# Designing a minibinder against a 2'-5' RNA ligase family protein

The target was a 2'-5' RNA ligase family protein from Crossiella, or possibly one domain of it.

Target sequence: MAALGTTALLILAPAAEPLLAAARAVNPATVRPGLPAHVTVSYPFVPFAEDLIDAVRSLAADTSPLDLTLAEVVARPGFLAVSAPGAQELADRAGRRWPWLRPYDGRFGERPPTHLTVALGASAAEADRIGERVRALLPIRVGATGLELVERTVRGWQVRLSAPFGPG

Starting binder, 84 residues: SIKDVIIEELEQMLQEYRQYKIDAEANGSDPEVVEIVERIMQIIRDVMRDVQEKSSDDDNDEAFRDLFEDLLARIEYLVEGDID

This is the structural model for those sequences.
Amino acid sequence: MAALGTTALLILAPAAEPLLAAARAVNPATVRPGLPAHVTVSYPFVPFAEDLIDAVRSLAADTSPLDLTLAEVVARPGFLAVSAPGAQELADRAGRRWPWLRPYDGRFGERPPTHLTVALGASAAEADRIGERVRALLPIRVGATGLELVERTVRGWQVRLSAPFGPG
Amino acid sequence: SIKDVIIEELEQMLQEYRQYKIDAEANGSDPEVVEIVERIMQIIRDVMRDVQEKSSDDDNDEAFRDLFEDLLARIEYLVEGDID
Repeated sequence: MAALGTTALLILAPAAEPLLAAARAVNPATVRPGLPAHVTVSYPFVPFAEDLIDAVRSLAADTSPLDLTLAEVVARPGFLAVSAPGAQELADRAGRRWPWLRPYDGRFGERPPTHLTVALGASAAEADRIGERVRALLPIRVGATGLELVERTVRGWQVRLSAPFGPG
Repeated sequence: SIKDVIIEELEQMLQEYRQYKIDAEANGSDPEVVEIVERIMQIIRDVMRDVQEKSSDDDNDEAFRDLFEDLLARIEYLVEGDID
């Protein structure tokens, strides 16, 4: 679990909220509160500081608006997501910019495929039901226009910076 | 029996998470941490019920191990995937 002050870079994906709603309809406990539908670009990220703001804005400015076509369910015991390959190049660039960071502290390899998580901790039966509902809603196209820098606080994850992508 | 061993392990895990929750609340920890611990405890209780409802004969030994391994994976994603 993330310590207070931990940060992340996210792409918000509001068009994908129906996927989280599908999981909530089966079991609301499988959907983390406090964050909308999103794709994680970098986590854990760099501790917040004023000089980080320019670096994040620069990363975003060098990125054109993204088409995050969500079409493929990825499932493992306790983990249900949809693949978000349109975000992978941005995640890779973030990894090269901050090469000492370890995605998920090494938990999921050195280069985890980018994804939008739908449900965590679901039983096998719940994951089957959620997967059926999710597949009926795919594909979803998400137009992504910027990065969100979020920080873990006593109130949960809070946005510290919204950095728009550059012009197409 | 495998059933009895797994029930004893689940009871111990539940007690450990219950104590962790008490300590987290007393220390004013992040409400999301408390909520995650509550979800873990509910998963453990649900698996305990499923294990208790099955007979202890050898035909169920694989199922008991599978339920326990599935529980461990579910907990791991809740703990490690907290941005997700």

The site on the target combined strand residues such as L10, H38 and W157 with surrounding loops and the N-terminus. The binder met it with its second and third helices and its C-terminal tail.

All structures and outcomes here were computed predictions, not measurements. Each trial was compared with the best design so far, called the parent sequence.

## Trial 1

V33→L + E35→R + R74→Q ranked far worse, and no reliable complex was predicted. In the parent sequence, binder V33 lay against target M1, and E35 grazed target P33. Binder R74 rested along target G78 and G121–S123, hydrogen bonding to the G121 backbone. Losing that arginine may have mattered, but the replacements were not tested separately.

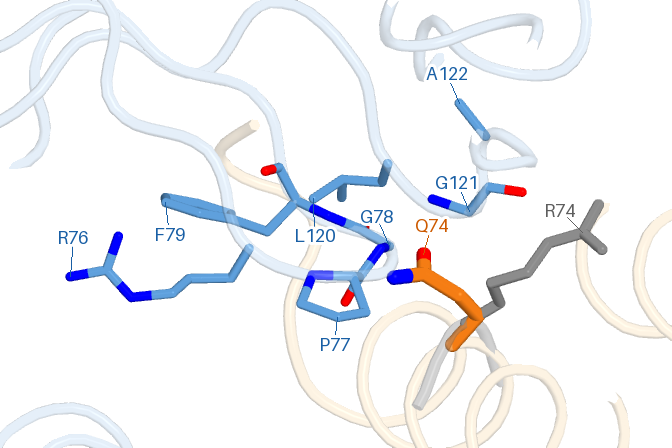
R74→Q laid onto the parent's pose near target G78, G121 and A122, with the old side chain gray, the new one orange and target residues blue. The close-ups each come from a single predicted structure, whose polar contacts are dashed; the description keeps to bonds found in a majority of the models.

## Trial 2

I36→T ranked worse. Both side chains, on the binder's second helix, touched target M1. Threonine is smaller and more polar, so it probably made a poorer partner for methionine.

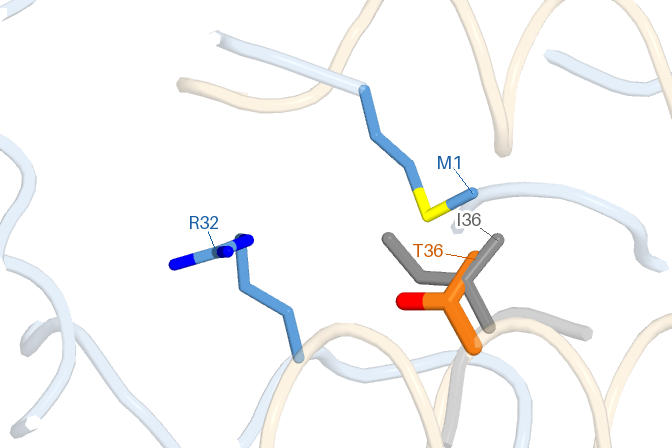
I36→T beside target M1 and R32.

## Trial 3

K21→R left the ranking about the same. This first-helix position kept its positive charge and had no lasting contact with the target in either form.

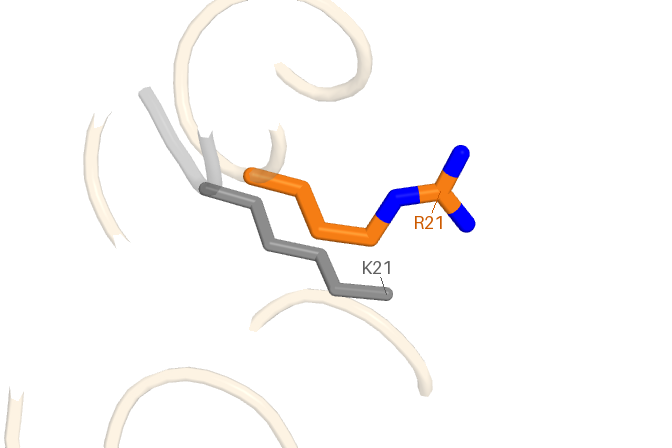
K21→R, with no target residue near enough to draw.

## Trial 4

With Q12→A, the ranking was essentially unchanged. Neither glutamine nor alanine at this first-helix position engaged the target consistently. The starting design remained the parent sequence.

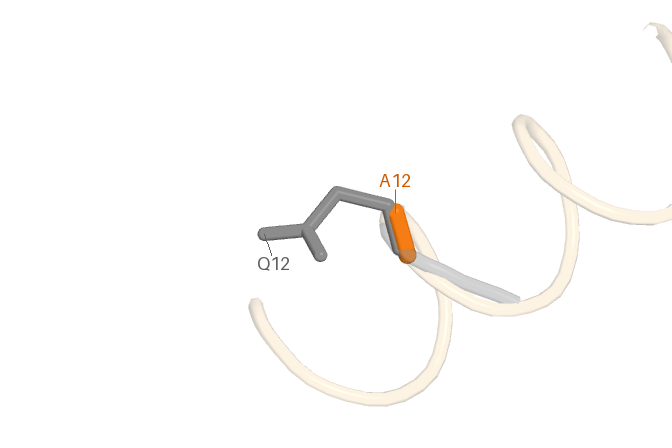
Q12→A, with no target residue in drawing range.

## Trial 5

E32→L + Q52→K + Y77→A ranked better, and all three replacements were carried forward. On the second helix, binder E32 had formed a salt bridge with target R152, whereas leucine packed against R152 and G156. Position 52 stayed clear of the interface.

On the third helix, Y77 had touched target G78, F79, F108 and L120, but alanine reached only G78. Binder D84 also lost its packing against target Y104. Leucine may have suited the nonpolar stem of the arginine, although no single replacement could be credited.

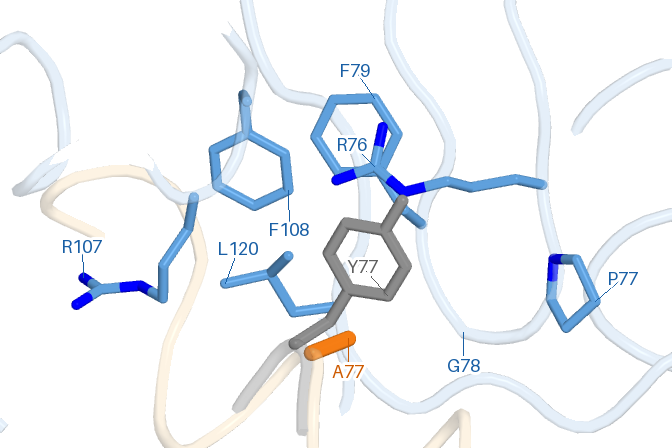
Y77→A near target G78, F79, F108 and L120.

## Trial 6

E35→D ranked about level with the parent sequence. The shorter acid kept the charge and still only brushed target P33. Binder D84 regained its packing against target Y104 without evident benefit.

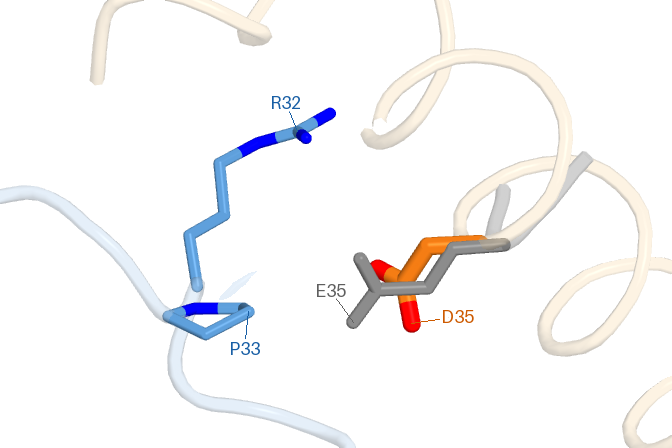
E35→D next to target R32 and P33.

## Trial 7

D84→L made little difference to the ranking. In the parent's model, the binder's terminal aspartate only skimmed target R32 and H38. Leucine settled against target F79, Y104 and F108, with a backbone hydrogen bond to T117, while binder L32 and R39 gained contacts around target P33. The added contacts brought no advantage, and aspartate was kept.

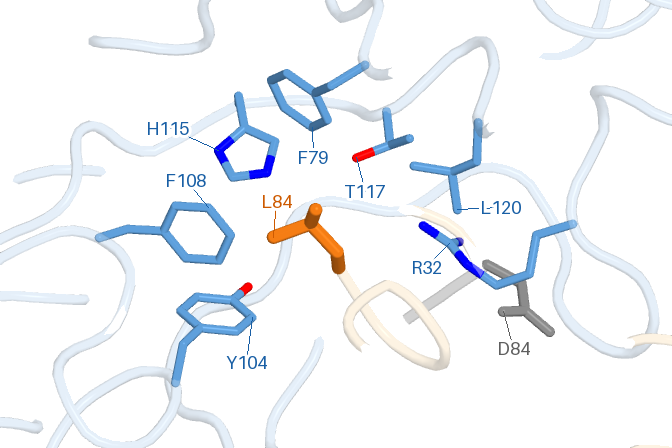
D84→L among target F79, Y104, F108 and T117, with the old binder laid onto the new pose.

## Trial 8

A73→T ranked worse. Both residues, on the third helix, packed against target P77. The variant even gained a salt bridge from binder D82 to target R32, and packing between binder D84 and target Y104, so the contacts did not explain the drop. Threonine's branched side chain may have suited the helix less well.

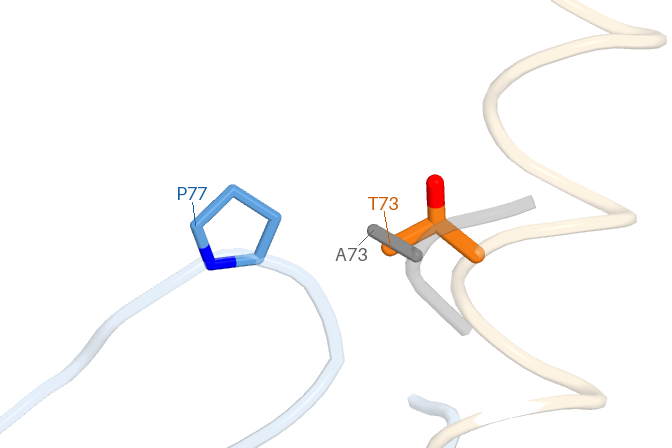
A73→T against target P77.

## Trial 9

D30→L ranked far worse and gave no dependable binding pose. In the loop before the second helix, binder D30 had touched target L4 and formed a salt bridge with R152. Leucine could not supply that charge pairing, which probably mattered all the more with binder E32 already gone.

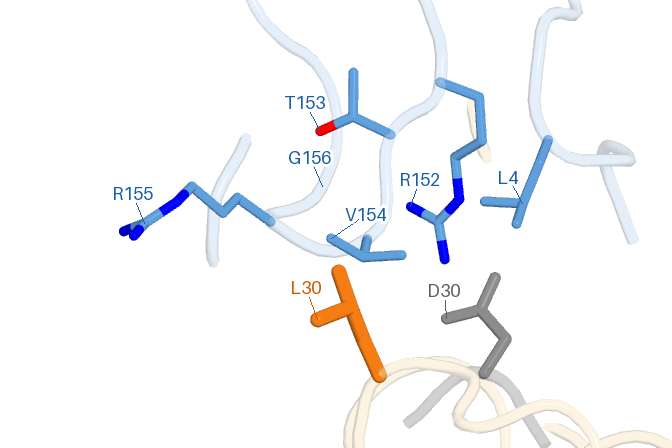
D30→L near target L4 and R152.

## Trial 10

The ranking hardly moved with V79→A. Valine, late in the third helix, had been in marginal contact with target M1. Alanine made a backbone-to-backbone hydrogen bond with M1, which needs no particular side chain, and binder D84 again packed on target Y104. Valine was retained.

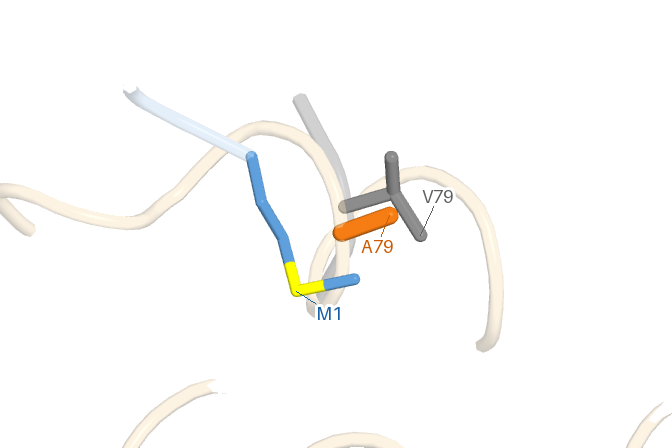
V79→A beside target M1.

## Trial 11

E35→R + A73→F + R74→Y ranked far worse, with no trustworthy placement of the binder. Binder E35 had grazed target P33, A73 had sat against P77, and R74 had run along G121–S123, bonding to the G121 backbone. The aromatic rings may have crowded these target loops. As in trial 1, however, R74 was lost and R35 introduced together, so the cause stayed unresolved.

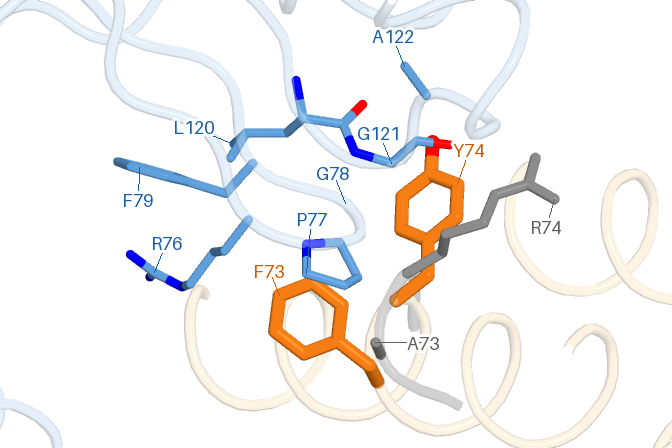
A73→F + R74→Y laid onto the parent's pose near target P77, G121 and A122.

## Trial 12

R39→E ranked far worse, and the prediction did not settle on a complex. From the second helix, binder R39 had hydrogen bonded to the backbone of target A29 and L120. Arginine can donate hydrogen bonds to backbone carbonyls, whereas glutamate is shorter and cannot, which likely explained the loss.

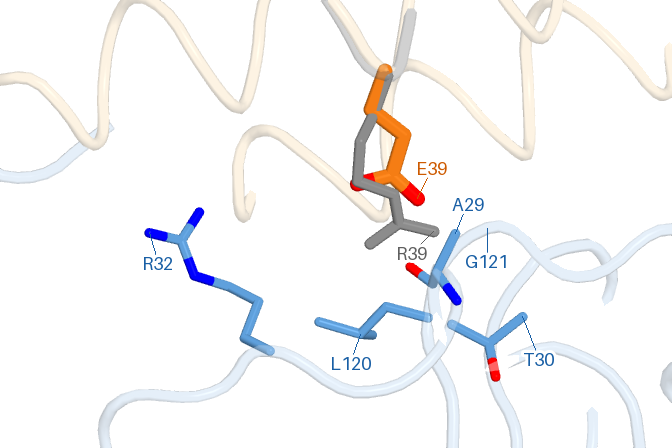
R39→E laid onto the parent's pose near target A29, R32 and L120.

## Trial 13

P31→N ranked better and entered the parent sequence. Proline, at the start of the second helix, had made only glancing contact with target V154. Asparagine formed a backbone-to-backbone hydrogen bond with it, although binder L32 lost touch with target G156. Proline lacks a backbone NH, so the gain plausibly came from providing that donor.

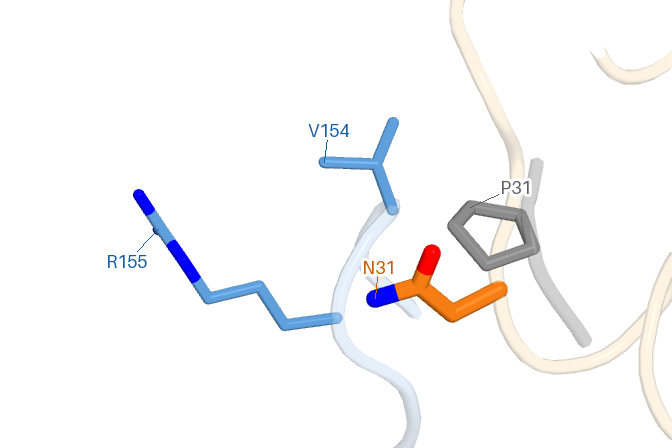
P31→N beside target V154 and R155.

## Trial 14

I83→L ranked far worse. In the binder's tail, isoleucine had filled a pocket of target A8, L10, Y43, Y104 and W157, with a backbone hydrogen bond to H38. Leucine instead touched target L35, H38, Y43 and W157, and its backbone bonded to W157.

The whole pose shifted, and binder E35, R39 and D84 lost contacts with target P33, A29 and T117, respectively. The two side chains are isomers, so the pocket seemed sensitive to where the chain branches.

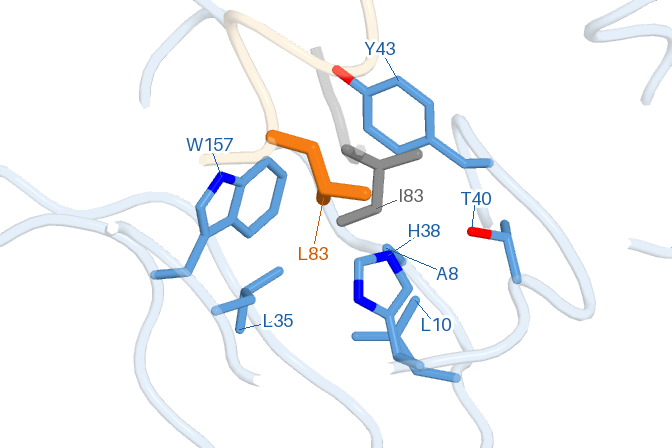
I83→L among target A8, L10, L35, H38, Y43 and W157.

## Trial 15

N31→E ranked better and was carried forward. Glutamate preserved the backbone bond to target V154 and added packing and a salt bridge with R155, while binder I83 lost contact with target Y104. The longer, charged side chain apparently complemented this arginine-rich loop.

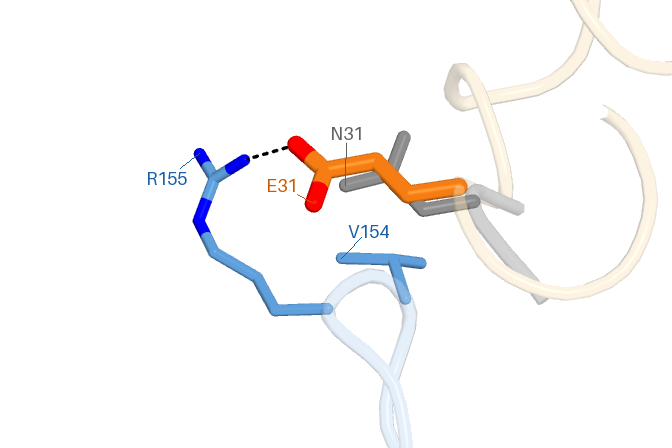
N31→E beside target V154 and R155.

## Trial 16

I36→T + F68→W + I83→L ranked far worse. Binder T36 still touched target M1 and added a hydrogen bond to R32, while position 68 remained off the interface. Unlike isoleucine, L83 touched target L35 and missed both A8 and the backbone bond to H38. Binder R39 came near the like-charged target R32, and binder D84 switched its hydrogen bond from target H115 to H38.

I36→T and I83→L had each lowered the ranking alone, so they probably contributed here. The effect of F68→W was unknown.

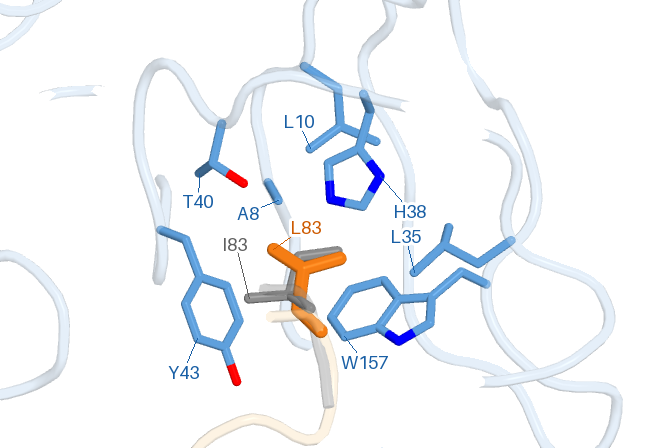
I83→L near target A8, L10, L35, Y43 and W157.

## What this target wants from a binder

The best design came from trial 15 and carried P31→E + E32→L + Q52→K + Y77→A. It ranked far better than the start, and its interface was predicted with confidence.

Final sequence: SIKDVIIEELEQMLQEYRQYKIDAEANGSDELVVEIVERIMQIIRDVMRDVKEKSSDDDNDEAFRDLFEDLLARIEALVEGDID

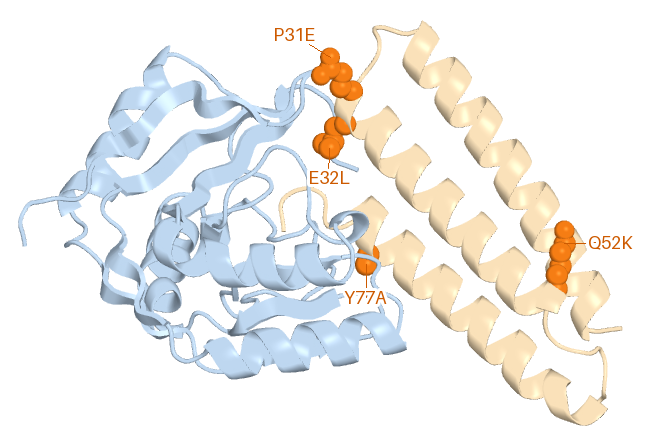
The final complex, with the target pale blue, the binder pale orange and side chains that differ from the start as orange spheres.

The predictions favored acidic side chains at binder positions 30 and 31, paired with target R152 and R155, and a free backbone NH at 31 for target V154. They also favored arginine at binder position 39 for the backbone around target A29, and isoleucine at 83 for the pocket of target A8, L10, Y43 and W157. Nonpolar I36 suited target M1, and small A73 suited target P77.

Binder R74, lying along target G121–S123, seemed worth keeping, though it was never replaced alone. L32 and A77 were likewise supported only as part of a combination. Binder positions 12, 21, 79 and 84 tolerated the replacements tried, and 35 accepted a shorter acid.

The predictions argued against leucine at 30 or 83, glutamate at 39, and threonine at 36 or 73.